# Fitting a nanobody to a strand of Mflv_4140

An exposed protein strand poses a chemical problem: a binder must replace the water around its backbone with hydrogen bonds while accommodating both greasy and charged side chains. Here the strand belongs to the UPF0102 protein Mflv_4140 from Actinomycetes, and the binder is a nanobody. All structures and all gains or losses in binding are computed, and none has been checked by experiment.

Target sequence: MTRTDTRAGVGALGEQLAVDYLQGLGLRVLARNWRCRYGELDVVVADDAVQAVVFVEVKTRTTDRFGGVAEAVTPVKVRRLRRLAGLWLSEQDARWESVRLDVVTVRIGQGRSPELTHIEGVG

Starting nanobody: DVQLQASGGGSVQAGGSLRLSCVASQNLSSNVQMGWYRQVPGSQRERVALIRGNYTSYAGSVEGRFTISRDNAKNSIYLQMNNLKPEDSAVYYCRAESGEDYWGQGTQVTVSS

This is the structural model for those sequences.
């Protein structure tokens, strides 16, 4: 085990923090790290109160320089996420009143508590 | 009973800025979720921004333009609204989720094109 965080290890920690946060909001996790031939979805959750399914892209950073939604999820990435969301939905028996794409960014810094920003409804 | 007093609304040209303030009548833990909602007549209230501890959330429509913050010493939350657009015009309400829902009286924001 190294004394420096690897990118894979930091990403896994950030994803877990995002999941903990989403569950703390009362959202129910439906899938994590779902893959198909076109790519992957980081986290899929249900908001049962409003019958919404939410596809959450998780971005983890170790610095303060990560910008807003435009830098985290480009128009190209949003189109890809919508395609992946559609494919995931086609495999489900359940139906939802609405579909939403969200971004969660997590900043993990030495000597500081993690900070999390959640953007609801990108693209 | 928690009372919330919202202020800072007004009229501004598109591209302008405003800062909303919401003062709570008593100390609220940083773990109490607080936030800003907005409403246009005839529509449901829309969630704009939330804050709880080190966690914040924003509607995608305001991301990069609005920033929520909290000053626990002043029992206050703020919403810095930059690059305002006509579609941001609404009554803005603050909310605290402290066992029950507490709402402020609202402050009008009007953005002219």
């Amino acid at each position: 085990m190294t004394r420096t965080d690897t990118r894979a290890g930091v990403g896994a920690l950030g994803e877990q923090l995002a999941v903990d946060y989403l569950q703390g909001l009362g959202l129910r996790v439906l899938a994590r790290n779902w893959r198909c031939r076109y790519g992957e979805l980081d986290v899929v959750v249900a908001d049962d109160a409003v019958q919404a399914v939410v596809f959450v892209e998780v971005k983890t950073r170790t610095t303060d320089r990560f910008g807003g939604v435009a830098e985290a999820v480009t128009p190209v990435k949003v189109r890809r996420l919508r395609r992946l969301a559609g494919l995931w939905l086609s495999e489900q028996d359940a139906r939802w009143e609405s579909v939403r794409l969200d971004v969660v960014t997590v900043r993990i810094g030495q000597g500081r508590s993690p900070e999390l920003t959640h953007i609801e409804g990108v693209g | 009973d928690v009372q919330l007093q919202a202020s800072g609304g007004g009229s501004v040209q598109a591209g302008g800025s405003l800062r909303l303030s919401c003062v709570a009548s008593q100390n609220l833990s940083s773990n109490v979720q607080m936030g800003w909602y907005r409403q246009v007549p005839g529509s449901q209230r829309e969630r704009v921004a939330l804050i709880r501890g080190n966690y914040t959330s924003y509607a995608g429509s305001v991301e990069g333009r609005f920033t929520i913050s909290r000053d626990n010493a002043k029992n206050s939350i703020y919403l810095q609204m930059n690059n305002l657009k006509p579609e941001d015009s609404a009554v803005y309400y603050c909310r605290a989720e402290s066992g029950e829902d507490y709402w402020g009286q609202g402050t009008q924001v009007t953005v002219s094109s």

Numbering runs sequentially along each chain, without an antibody scheme. The target's strand spans E115 to E120, with helix residues Y21 and V69 nearby. The binder's CDR2 loop lies along it: the backbones of N54, T56 and Y58 hydrogen-bond to the target's L116, H118 and E120. From the binder's framework, R47 forms a salt bridge with target E120, G60 bonds to that residue's backbone, and E63 rests against target V69 and I119.

Every substitution is made in the nanobody, and the starting design is the first running best.

## Round 1: Y55->Q

What happens when this CDR2 tyrosine becomes glutamine?

Result: The variant scores far below the running best. Y55 lies against the target's Y21 and L116, whereas the glutamine variant has no reliable docking position. Losing a ring from this hydrophobic patch plausibly costs too much in this design.

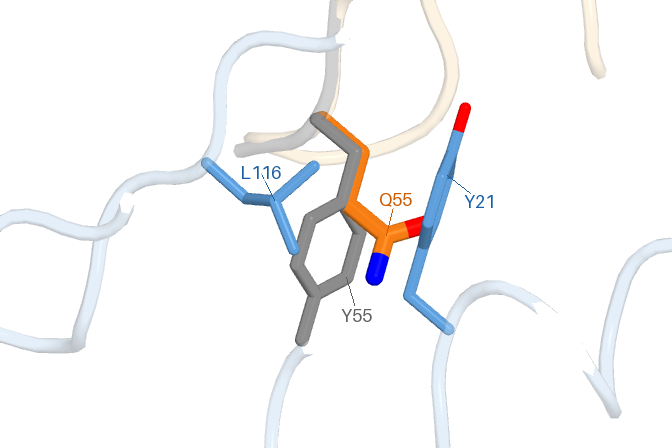
Y55->Q overlaid on the earlier pose near Y21 and L116, with the old side chain gray, the new one orange and target residues blue. Here and below, any dashes link polar atoms that lie close in one sampled model; only those that persist from model to model count as bonds in the text.

## Round 2: T56->R

How does a long, positive side chain fare in place of threonine?

Result: It scores level with the running best and is not kept. Both residues make the same backbone hydrogen bonds to target L116 and H118, and arginine adds no new contact.

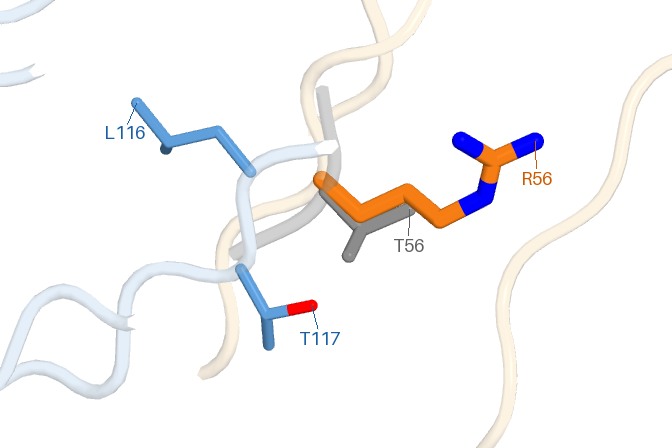
T56->R beside target L116 and T117.

## Round 3: Y55->L/T56->D/S57->T/Y58->D

What follows from rewriting this stretch of CDR2 with leucine, threonine and aspartates?

Result: The design scores far below the running best. It cannot be placed with confidence. Both tyrosine rings are gone, including the one covering target T117 and I119, and the aspartates bring negative charge toward an acidic strand. Either could contribute.

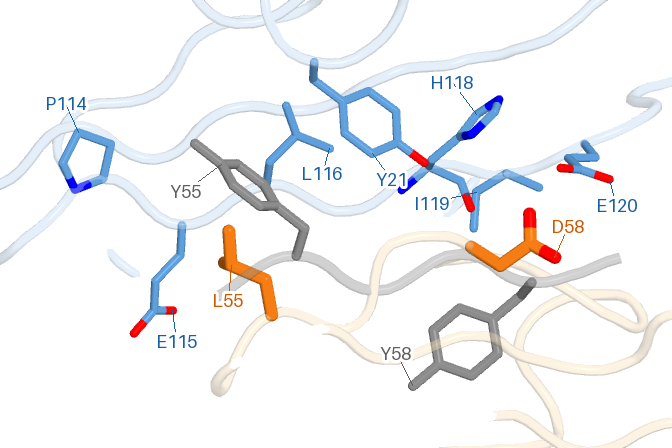
Y58->D and Y55->L overlaid on the earlier pose, near target Y21, L116 and I119.

## Round 4: N54->K

Does lysine suit position 54 in CDR2?

Result: This variant scores far below the running best. N54 touches target E115 and bonds to the L116 backbone. Lysine might be expected to pair with that glutamate, yet no dependable complex emerges, and the contacts do not say why.

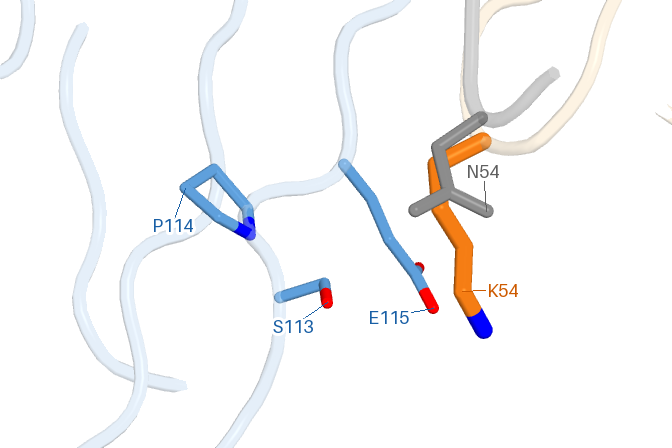
N54->K with target S113, P114 and E115.

## Round 5: Y58->V

What does exchanging tyrosine for a compact, branched side chain do?

Result: Valine scores far below the running best. Y58 covers target T117 and I119 while its backbone bonds to H118 and E120; with valine, the pose becomes uncertain. Valine generally suits strands but probably cannot supply the ring's broad contact.

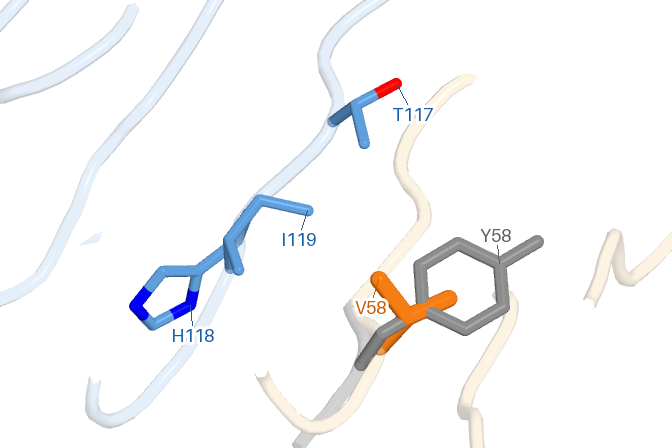
Y58->V facing target T117, H118 and I119.

## Round 6: N54->F/T56->R

What if phenylalanine and arginine enter CDR2 together?

Result: The pair scores above the running best and takes its place. F54 settles against target P114, giving up asparagine's E115 contact and L116 backbone bond. R56 keeps its backbone bonds and now forms a salt bridge with E115. Since arginine alone made no difference, the gain seems to need phenylalanine, by itself or in partnership.

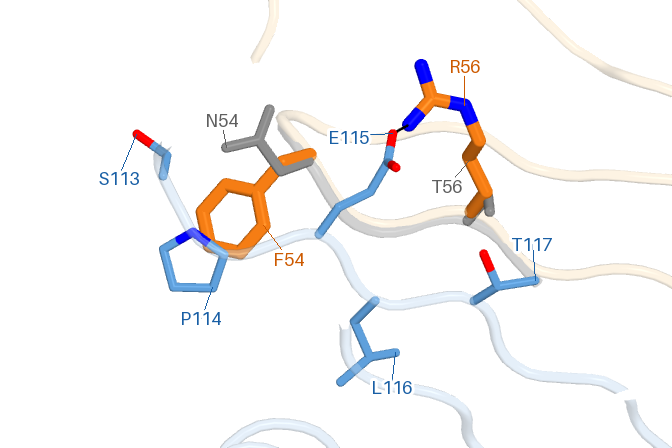
N54->F and T56->R along target P114, E115 and L116.

## Round 7: Y55->Q

How does glutamine behave between F54 and R56?

Result: The variant scores far below the running best. Y55 still meets target Y21 and L116 in the parent, and replacing it leaves no credible pose. These neighbors apparently do not make up for the ring.

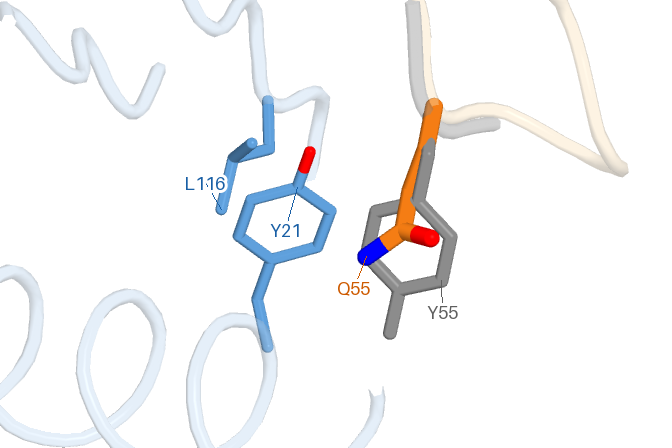
Y55->Q overlaid on the earlier pose, next to target Y21 and L116.

## Round 8: F54->P

What does proline do at this end of the paired strand?

Result: Proline scores above the running best and is carried forward. The contact with target P114 disappears, as does R56's salt bridge, but the backbone bond to L116 returns. Proline can accept that bond through its carbonyl, and its rigidity may hold the loop in a suitable shape.

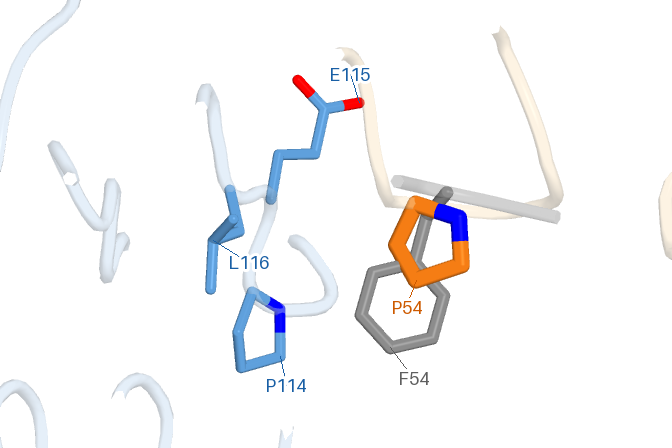
F54->P near target P114, E115 and L116.

## Round 9: P54->S/R56->G/S57->R/Y58->L

How does CDR2 respond to serine, glycine, arginine and leucine at once?

Result: The combination scores far below the running best. Its placement is unresolved. Serine and glycine may loosen the backbone that pairs with target L116 and H118, while leucine removes the ring over I119, but the effects cannot be separated.

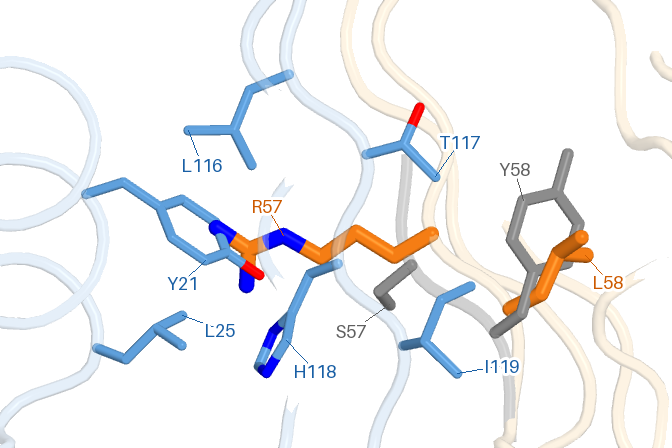
S57->R and Y58->L overlaid on the earlier pose, near target T117, H118 and I119.

## Round 10: Y55->L/R56->V

What comes of placing aliphatic residues side by side?

Result: They score far below the running best. No trustworthy pose remains. Leucine is hydrophobic but may not reproduce tyrosine's fit against target Y21 and L116; valine at the backbone-paired position 56 could also be responsible.

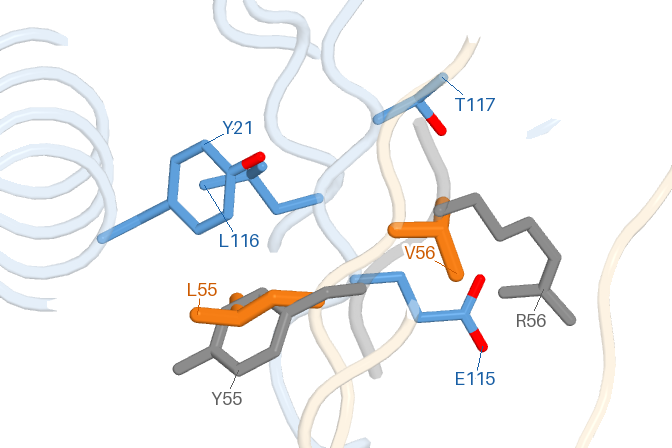
Y55->L and R56->V by target Y21, E115 and L116.

## Round 11: A59->K

Does a positive charge at the end of CDR2 matter?

Result: The variant scores on a par with the running best, so A59 stays. Alanine and lysine both only graze target E120, and no new salt bridge forms.

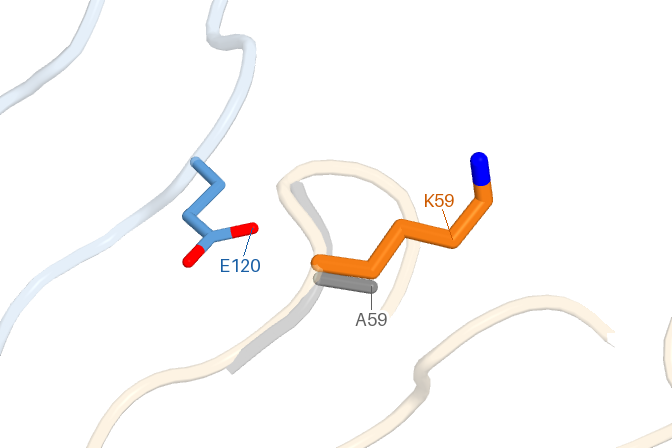
A59->K and target E120.

## Round 12: P54->N/R56->I/S57->K/S98->L

What happens when CDR2 substitutions are joined by one in CDR3?

Result: This design scores far below the running best. It has no well-defined binding position. S98 has no lasting target contact to lose, so suspicion falls on the CDR2 positions along target L116 and H118, though none is isolated.

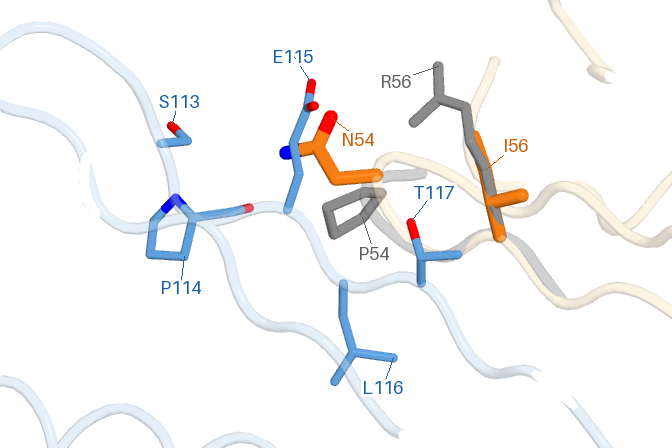
P54->N and R56->I overlaid on the earlier pose, along target E115, L116 and T117.

## Round 13: P54->G/R56->I

How do glycine and isoleucine compare with proline and arginine?

Result: The pair scores far below the running best. Both original residues bond to the target's L116 backbone, and the variant cannot be docked reliably. Glycine's flexibility may make pairing costlier, although isoleucine could share the blame.

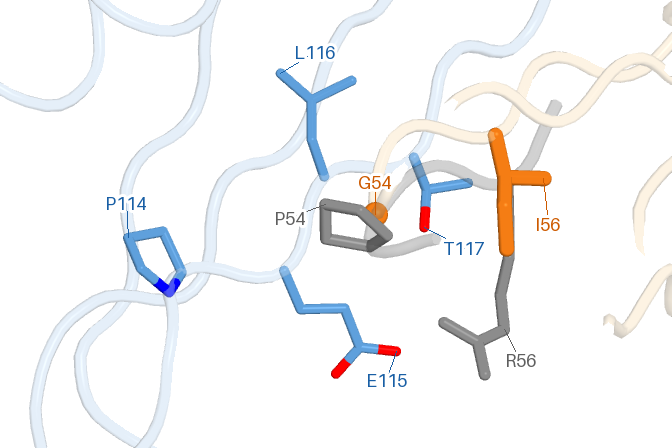
P54->G and R56->I beside target P114, E115 and L116.

## Round 14: P54->Y/Y58->R

What if tyrosine appears at position 54 and gives way to arginine at 58?

Result: The variant scores far below the running best. Its pose is uncertain. Position 54 has already accepted a ring, so a charge facing the target's hydrophobic I119 is the likelier problem, though this is not tested alone.

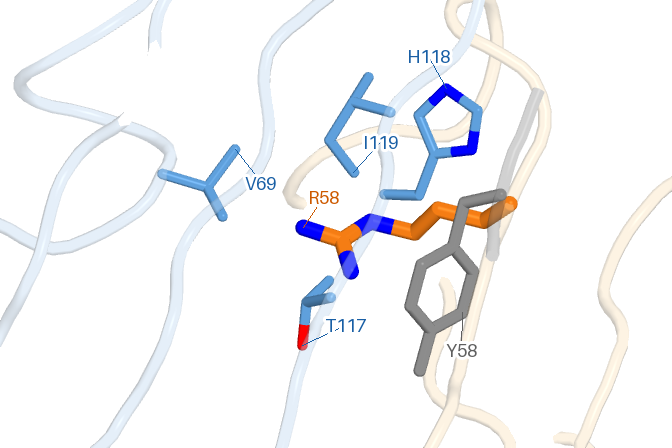
Y58->R overlaid on the earlier pose, near target V69, T117 and I119.

## Round 15: P54->S/S57->D

How do serine and aspartate fare in CDR2?

Result: Together they score far below the running best. No convincing complex is found. S57 sits against target H118, where aspartate might be repelled by nearby E120; losing proline's rigidity may matter too.

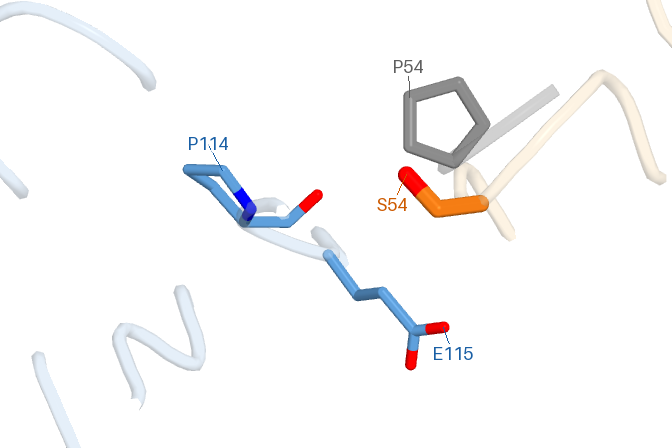
P54->S with target P114 and E115.

## Round 16: P54->F/Y55->Q/S57->Y/A59->T

What follows when phenylalanine, glutamine, tyrosine and threonine arrive together?

Result: This design scores above the running best and replaces it. F54 lies against target S113 and E115 and retains the L116 backbone bond. Y57 extends serine's H118 contact to E120, which it also hydrogen-bonds. Q55 touches Y21 but loses L116, and T59 only brushes E120.

Glutamine at 55, so costly in earlier rounds, is tolerated here. The new Y57 contacts may compensate, but no substitution can be credited individually.

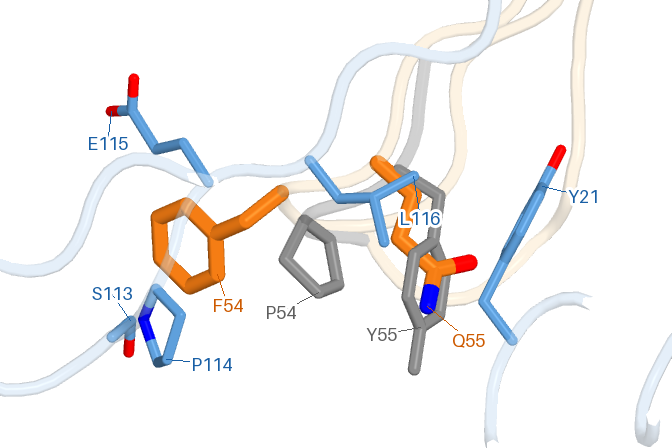
P54->F and Y55->Q among target Y21, S113, E115 and L116.

## Round 17: R56->F/Y58->A

What does adding a ring at 56 while removing one at 58 do?

Result: The variant scores below the running best. Both positions keep their backbone bonds, and F56 gains contact with target E115 and T117. However, A58 no longer reaches T117 or I119, and the binder's E63 loses V69 and I119. This suggests that Y58 supports the neighboring framework contact.

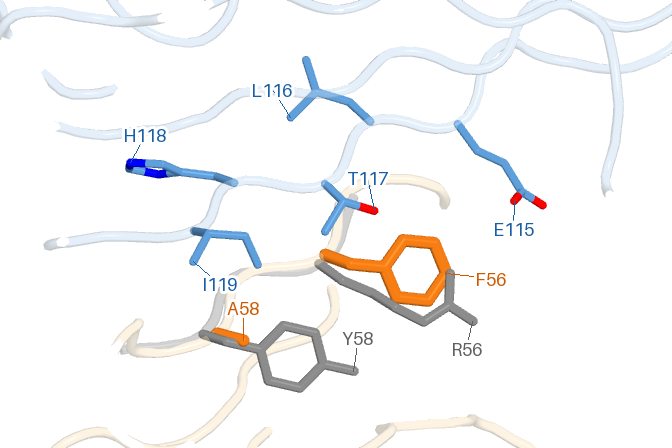
R56->F and Y58->A across target E115, T117 and I119.

## What this target wants

The overall best comes from round 16 and scores far above the start, with a confidently predicted interface. Its net substitutions are N54->F/Y55->Q/T56->R/S57->Y/A59->T.

Final nanobody: DVQLQASGGGSVQAGGSLRLSCVASQNLSSNVQMGWYRQVPGSQRERVALIRGFQRYYTGSVEGRFTISRDNAKNSIYLQMNNLKPEDSAVYYCRAESGEDYWGQGTQVTVSS

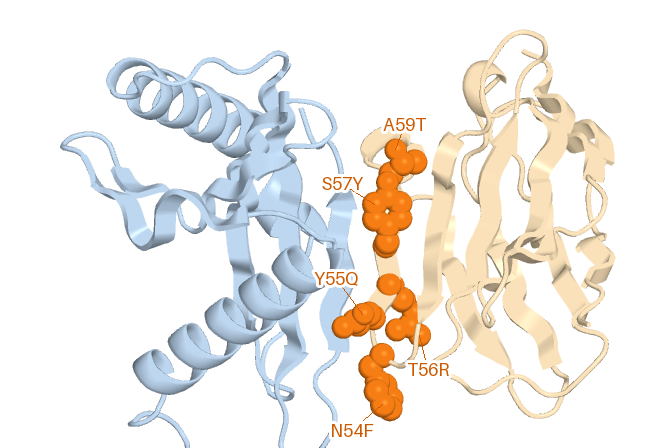
The whole final complex, with the target pale blue, the binder pale orange and side chains that differ from the start as orange spheres.

The predictions favor a binder whose positions 54, 56, 58 and 60 pair their backbone with the target's L116, H118 and E120, supported by framework residues R47 and E63. They favor keeping tyrosine at 58 over T117 and I119, since every design lacking it scores below its parent.

At 54, they favor proline or phenylalanine. Position 56 accepts threonine or arginine, and 59 appears to contribute little. At 55, tyrosine against Y21 and L116 is the safer choice; glutamine is tolerated only in the combination where Y57 reaches H118 and E120.

The predictions argue against lysine at 54, against removing the ring at 55 without other support, and against assuming that a positive charge near a target glutamate will strengthen binding.